Researcher: The target is a stress-response A/B barrel domain-containing protein from Micrococcales.

Target sequence: MTLRHVVSWKLNGETREERDEQAARAIAAIEPLRESVPTVRALDVRRNELFDGDNFDVTLIADFDDAEGLAVYAGHSEHLPVVALMKQITAARAASDFTV

Starting nanobody, numbered sequentially along the chain: EVQLVESGGGLVQPGGSLTLSCAASGFTFSILRMAWYRQAPGKKRELVAGVLNSGITFYMDSVKGRFTISRDNAKNSVYLQMNSLRAEDTAVYYCAAYVLGGRSDYDIYWGQGTLVTVSS

Predicted complex (target, then binder):
Amino acid sequence: MTLRHVVSWKLNGETREERDEQAARAIAAIEPLRESVPTVRALDVRRNELFDGDNFDVTLIADFDDAEGLAVYAGHSEHLPVVALMKQITAARAASDFTV
Amino acid sequence: EVQLVESGGGLVQPGGSLTLSCAASGFTFSILRMAWYRQAPGKKRELVAGVLNSGITFYMDSVKGRFTISRDNAKNSVYLQMNSLRAEDTAVYYCAAYVLGGRSDYDIYWGQGTLVTVSS
Repeated sequence: MTLRHVVSWKLNGETREERDEQAARAIAAIEPLRESVPTVRALDVRRNELFDGDNFDVTLIADFDDAEGLAVYAGHSEHLPVVALMKQITAARAASDFTV
Repeated sequence: EVQLVESGGGLVQPGGSLTLSCAASGFTFSILRMAWYRQAPGKKRELVAGVLNSGITFYMDSVKGRFTISRDNAKNSVYLQMNSLRAEDTAVYYCAAYVLGGRSDYDIYWGQGTLVTVSS
């Protein structure tokens, strides 16, 4: 069984350039979690490429074996600074968790 | 505002046992995700174990089989039973609560910490 965790963020920068910088910071902070959190089975984080201003700006897709694995990720010490960063740079967050 | 008060820390010999308690107030306890973290001198604070509002528990590999987390929603409390303690378990242990809902999905509230020392 694979549990898929999908999160999208709308960044709070006022210009496209500001949001691009914020997205680069977010991606750089998130990507290392693929290696540093042992319960992550797959992790892909991408900048939105279409409909800037309408669509959310950054999307994470991460896979875990189960809810326990996701819980370890959410509370992992390496994840905590990422949570703090995303709070500072985002206007909105949406998440969905489902089995595949 | 969530307030968390830890207790139960102390000095214990290797191989010994200790139970930590955390009492929560200022929020509806049954919807909180609760966890224990620890921080040894000069080290980063690290996750030890947690329990979701659903009752699902999770543990870091370093403590699996030795530590047991539980929650008692009637007493607004979470407990960490620590068995087979080792010198490397020496740390300040922190209770943490994750507040769910609204724009605060990532807020983490911390207790003051309780010191556990494992030494002869």

Modeller: All structures and shifts in binding discussed here are computed predictions, with no measurement to confirm them.

Researcher: What does I108F do in the binder's CDR3?

Modeller: It is predicted to boost binding and becomes the parent, the design on which further changes are made. Both side chains rest against L80 in a target helix, and the larger ring may cover that leucine better, although binder Y98 loosens its contact with target G75.

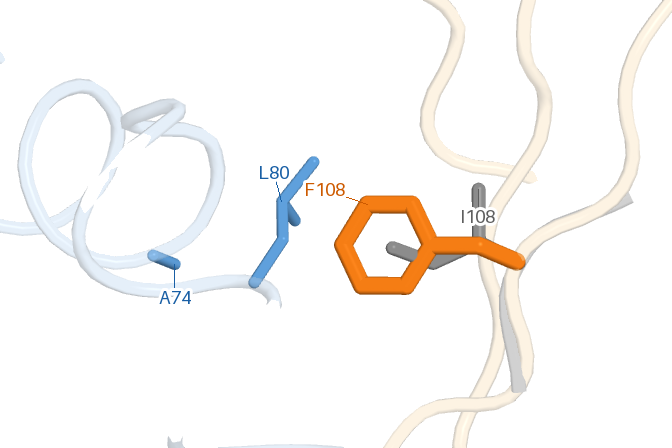
I108F beside target A74 and L80, with the old side chain gray, the new one orange and target residues blue. Each close-up shows one of several predicted models, with close polar atoms joined by dashes; a bond that most other predictions lack is treated as absent in the text.

Researcher: And I56S, in CDR2?

Modeller: That mutant ranks worse, so the parent stays. Isoleucine grazes target A67 and E68, whereas the shorter serine makes no lasting contact here. The salt bridge from binder K44 to target E78 also disappears.

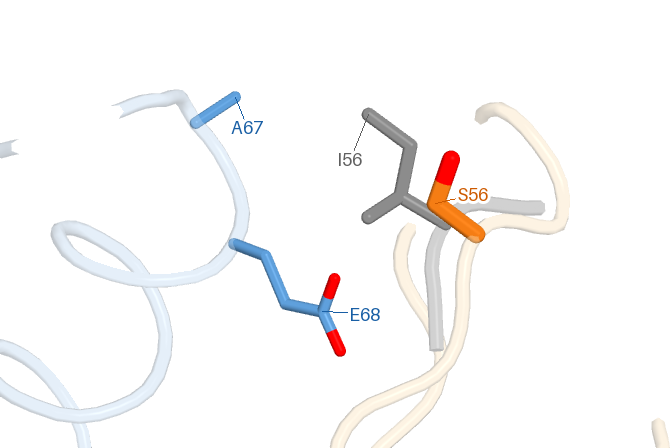
I56S beside target A67 and E68.

Researcher: How does S104I fare in CDR3?

Modeller: It is computed to be unfavorable. Serine brushes target R93, while isoleucine only skims target K87, T90 and A91, so it probably adds hydrophobic surface without burying it.

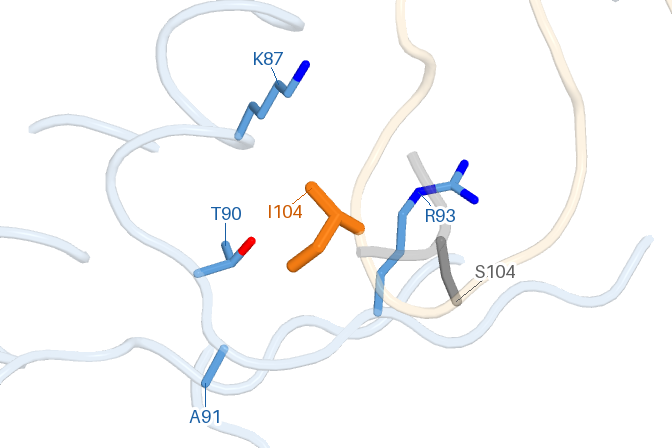
S104I with target K87, T90, A91 and R93.

Researcher: What about I56S+V99N, spanning CDR2 and CDR3?

Modeller: The pair is predicted to bind worse. Position 56 again loses its light contacts, and neither residue at 99 engages the target steadily. The binder shifts, bringing its L100 onto target A74 while its D105 stops packing against target R93.

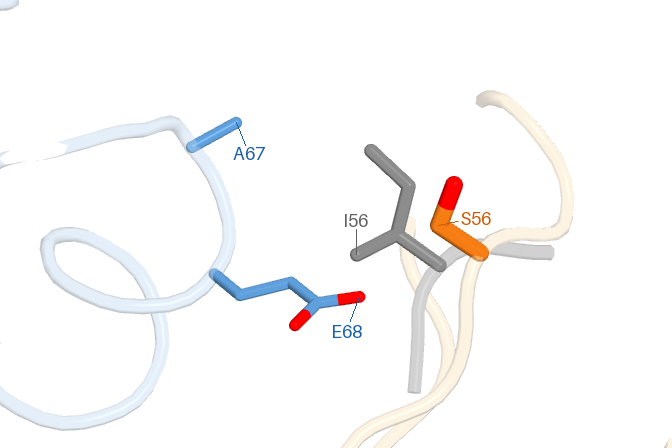
I56S from the double mutant, with target A67 and E68.

Researcher: And R103Y+S104R, both in CDR3?

Modeller: Predicted binding is essentially unchanged, and the parent is kept. Binder Y103 gains a hydrogen bond to target R93, but it runs between backbones and does not use the ring. Position 104 still only brushes that arginine.

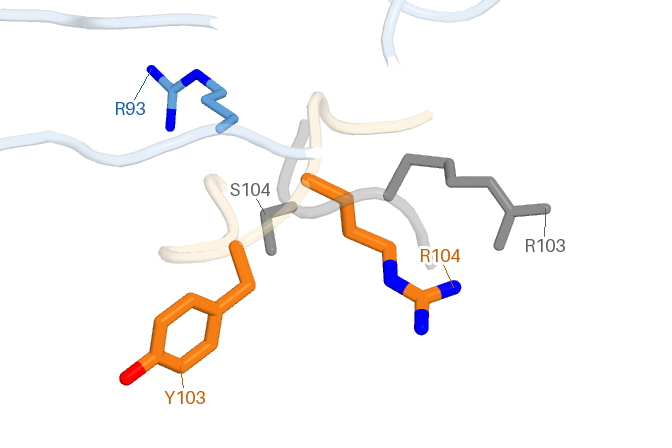
R103Y+S104R near target R93, with the old binder laid onto the new pose.

Researcher: What happens with Y98T+D107Q in the same loop?

Modeller: This mutant ranks far worse and cannot be placed reliably on the target. In the parent, Y98 lies lightly against target A71 and G75, and D107 forms a salt bridge with target K87. A ring and a charge go together, so their shares of the loss are unclear.

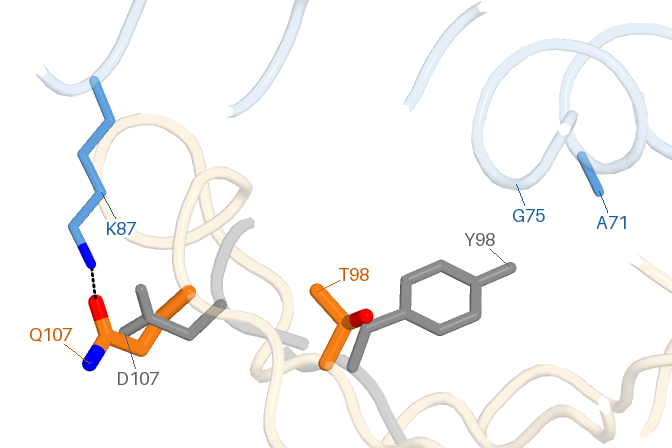
Y98T+D107Q with target A71, G75 and K87.

Researcher: What does F108Y do?

Modeller: It is predicted to diminish binding sharply, leaving the binding geometry uncertain. The parent's phenylalanine sits against target L80. Tyrosine adds only a hydroxyl, which may be costly to bury on this nonpolar patch without a hydrogen-bond partner.

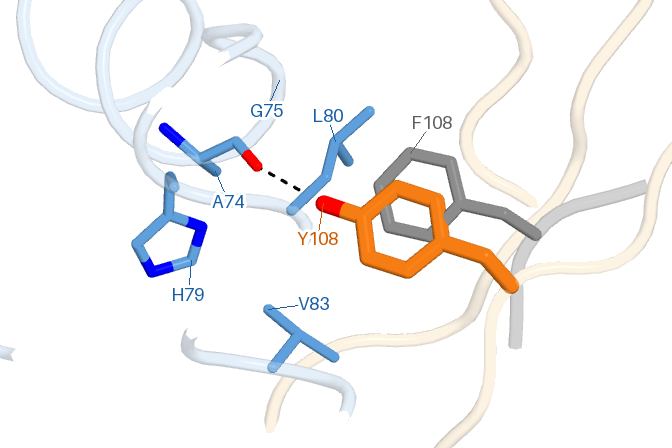
F108Y among target A74, G75, H79, L80 and V83.

Researcher: How about D107Y?

Modeller: It is expected to be a weaker binder. Tyrosine lies against target K87 but cannot supply aspartate's salt bridge, and binder D105 loses its packing on target R93. The bulky ring may disturb the neighboring loop residues.

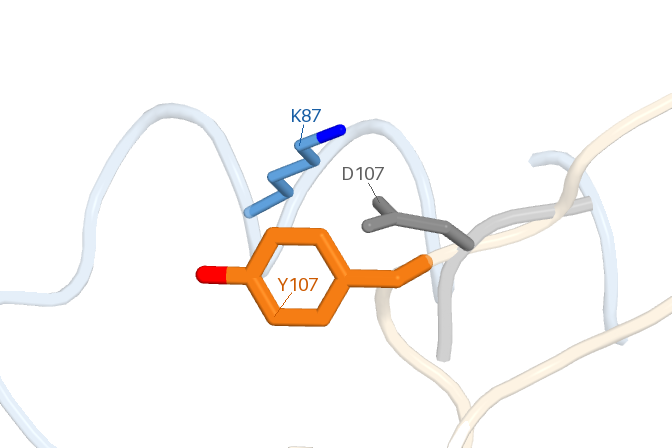
D107Y beside target K87.

Researcher: And T57N+Y98Q, in CDR2 and CDR3?

Modeller: That is computed to be strongly unfavorable, with no dependable bound structure. In the parent, T57 just reaches target E68, and Y98 grazes target A71 and G75. Both mutants lacking Y98 fare badly, hinting that its ring matters more than those contacts suggest, but neither isolates it.

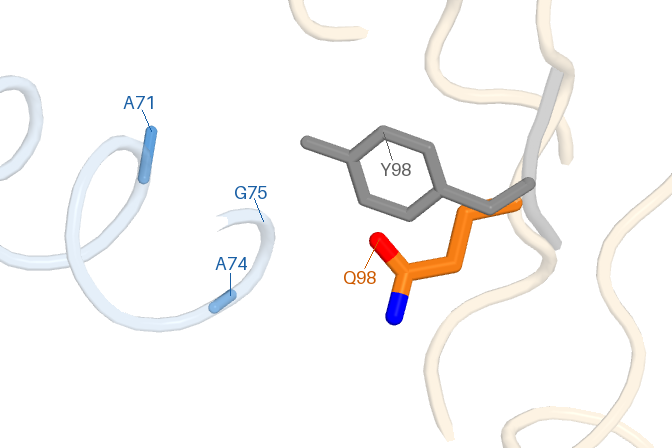
Y98Q with target A71, A74 and G75.

Researcher: What comes of Y106R in CDR3?

Modeller: It is predicted to bind far worse, and its placement is unresolved. Tyrosine makes only glancing contact with target V83 and K87. Arginine would bring positive charge near that lysine, so repulsion is plausible, as is a loss of loop support from the ring.

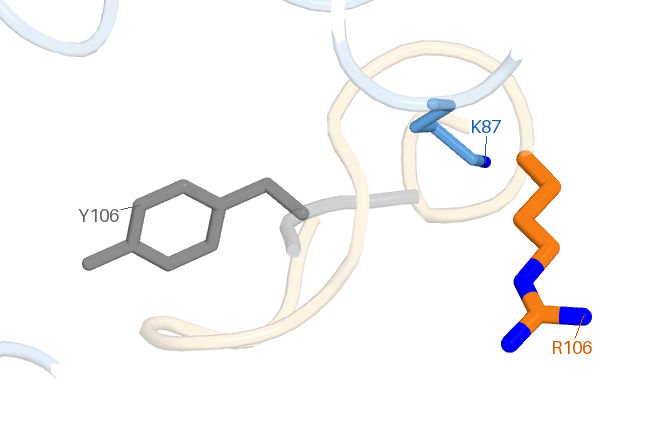
Y106R near target K87, with the mutant laid onto the parent's pose.

Researcher: And R33T, in CDR1?

Modeller: It ranks better and becomes the parent. Neither residue holds a contact with the target, but binder L52, I56 and M60 gain packing against target A67, E68 and V72, respectively. The effect looks indirect: removing a long, charged side chain may let this face settle against the helix.

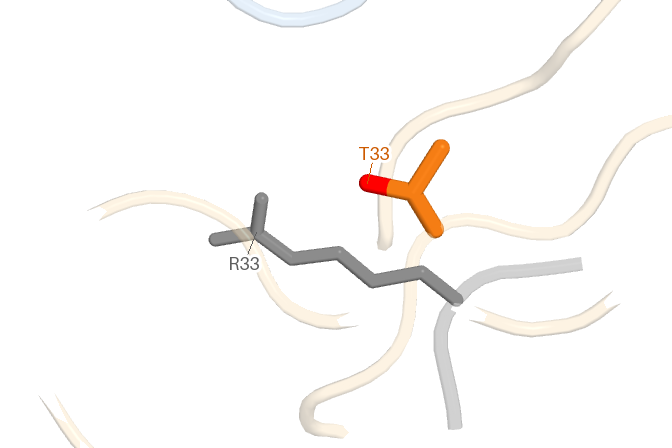
R33T, with no target residue close enough to be drawn.

Researcher: What about F58K+F108M, in CDR2 and CDR3?

Modeller: A much weaker binder is expected, with no trustworthy arrangement on the target. The parent's F58 covers target E68, A71 and V72, while its F108 meets target G75 and L80. Replacing both rings with flexible chains, one charged, probably undermines this packing, though neither change can be blamed alone.

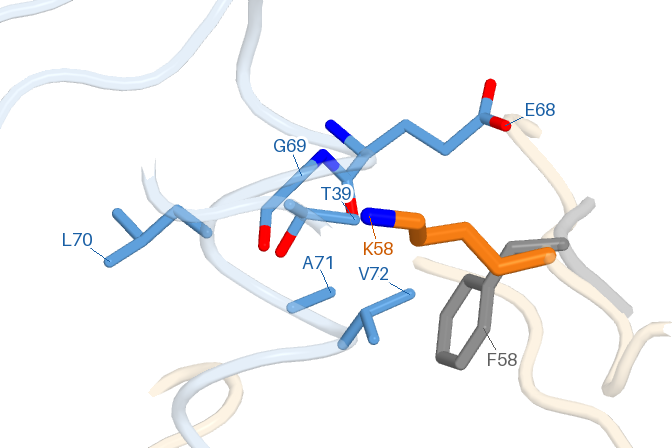
F58K near target T39, E68, G69, L70, A71 and V72, with the mutant laid onto the parent's pose.

Researcher: How does L32Y+I56S do, across CDR1 and CDR2?

Modeller: It is computed to be favorable, and both changes carry forward. Binder S56 now hydrogen-bonds to target E68 while still packing against it, and position 32 has no stable contact before or after. Binder Y106 gains contact with target M86, while binder F58 leaves target E68. Since I56S alone ranks worse in the earlier parent, its value may depend on T33 or Y32, or the gain may come from L32Y.

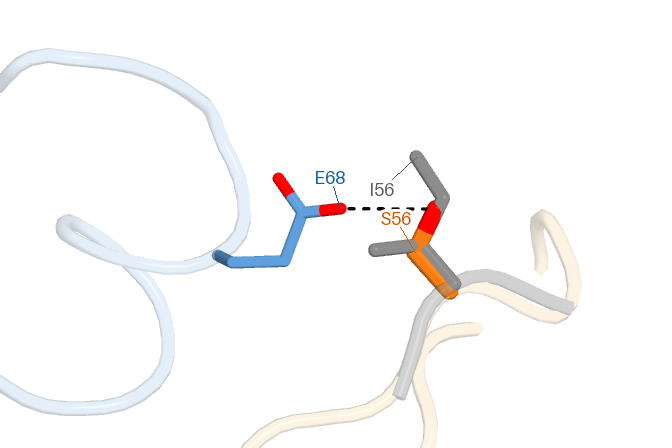
I56S beside target E68.

Researcher: And R103Q+D105E in CDR3?

Modeller: The pair is predicted to boost binding and becomes the parent. Where R103 only brushes target R93, Q103 makes a backbone hydrogen bond to it, packs against target A94 and bonds to the backbone of target A95. Binder E105 keeps aspartate's salt bridge to target R93 and, perhaps through its extra reach, adds a hydrogen bond to target W9 and packing against target V83, M86 and K87.

The loop adjusts too: binder L100 meets target L70, binder S104 makes a backbone hydrogen bond to target R93, and binder Y106 trades packing on target M86 and K87 for A74. The credit cannot be divided between the changes.

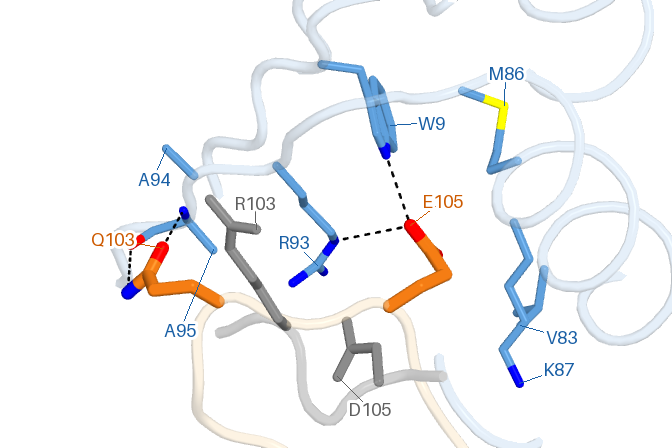
R103Q+D105E with target W9, V83, M86, K87, R93, A94 and A95.

Researcher: What does E105R do?

Modeller: It ranks worse. Arginine still lies against target R93 but loses the salt bridge, the bond to target W9 and the helix packing. Binder Y106 takes over some of those contacts, while binder Q103 loosens from the target strand. Reversing the charge probably suits this basic patch poorly.

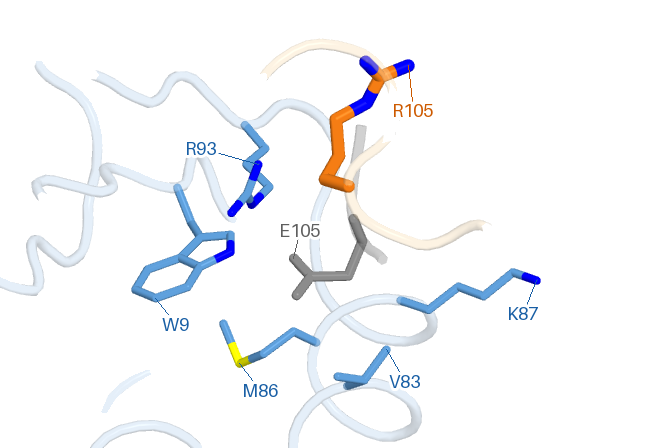
E105R with target W9, V83, M86, K87 and R93.

Researcher: And L52N+S104E, in CDR2 and CDR3?

Modeller: This mutant is predicted to bind far worse. Leucine rests on target A67, E68 and A71, whereas asparagine holds no contact, and binder S56 also loses target E68. Position 104 keeps its backbone hydrogen bond to target R93. That points toward lost CDR2 packing, although L52N is not isolated.

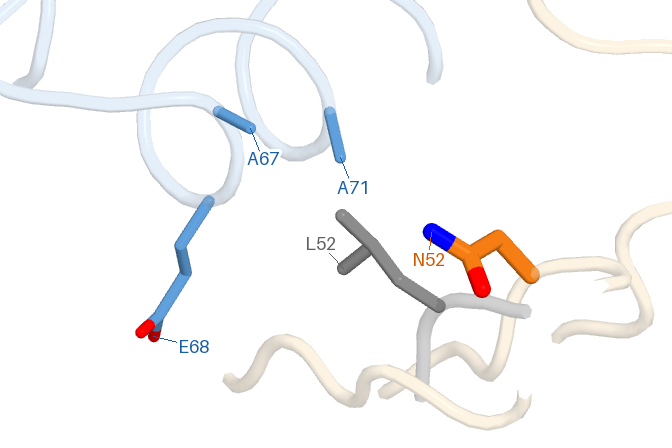
L52N with target A67, E68 and A71.

Researcher: What about D107N?

Modeller: It ranks about level with the parent, which is retained. The salt bridge to target K87 fades to a slight touch, so the charge seems dispensable in this parent. The loss with D107Y may therefore reflect bulk or its different background.

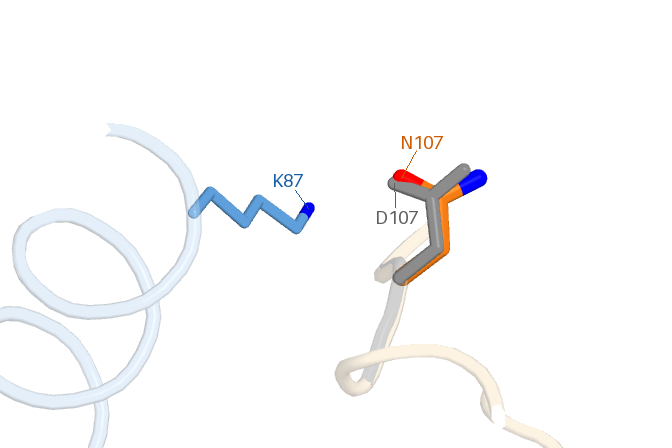
D107N beside target K87.

Researcher: Which design ranks best overall?

Modeller: The one carrying L32Y+R33T+I56S+R103Q+D105E+I108F. It is predicted to bind far better than the start, with a confidently modelled interface.

Final sequence: EVQLVESGGGLVQPGGSLTLSCAASGFTFSIYTMAWYRQAPGKKRELVAGVLNSGSTFYMDSVKGRFTISRDNAKNSVYLQMNSLRAEDTAVYYCAAYVLGGQSEYDFYWGQGTLVTVSS

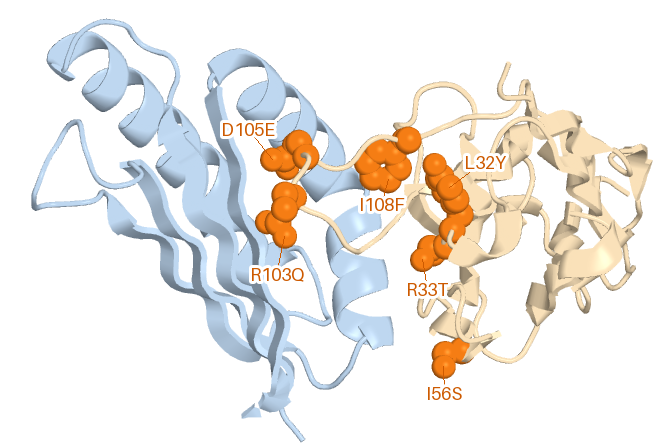
The whole final complex, with the target pale blue, the binder pale orange and side chains that differ from the start as orange spheres.

Researcher: So what does this target want from a binder?

Modeller: The predictions favor nonpolar and aromatic cover for its helices: binder L52 and F58 over the target's A67 to V72 stretch, Y98 against target A74 and G75, Y106 against target A74, H79 and V83, and F108 with W110 on target L80. Binder framework residues add polar contacts, Y37 to target G75, R45 and L47 to target S77, and K44 to target E78, though no mutant probes them.

Along the target strand, they favor backbone hydrogen bonds from binder residues 102 to 104, with glutamine at 103 alongside a glutamate at 105 that reaches target W9 and R93. Binder position 107 accepts aspartate or asparagine, threonine is preferred to arginine at 33, and serine at 56 is favored only in the company of Y32 and T33.

On the binder, the predictions argue against arginine at 105 or 106, tyrosine at 107 or 108, and isoleucine at 104. Less certainly, since the evidence comes from paired changes, they also disfavor replacing L52, F58 or Y98 with polar, nonaromatic side chains.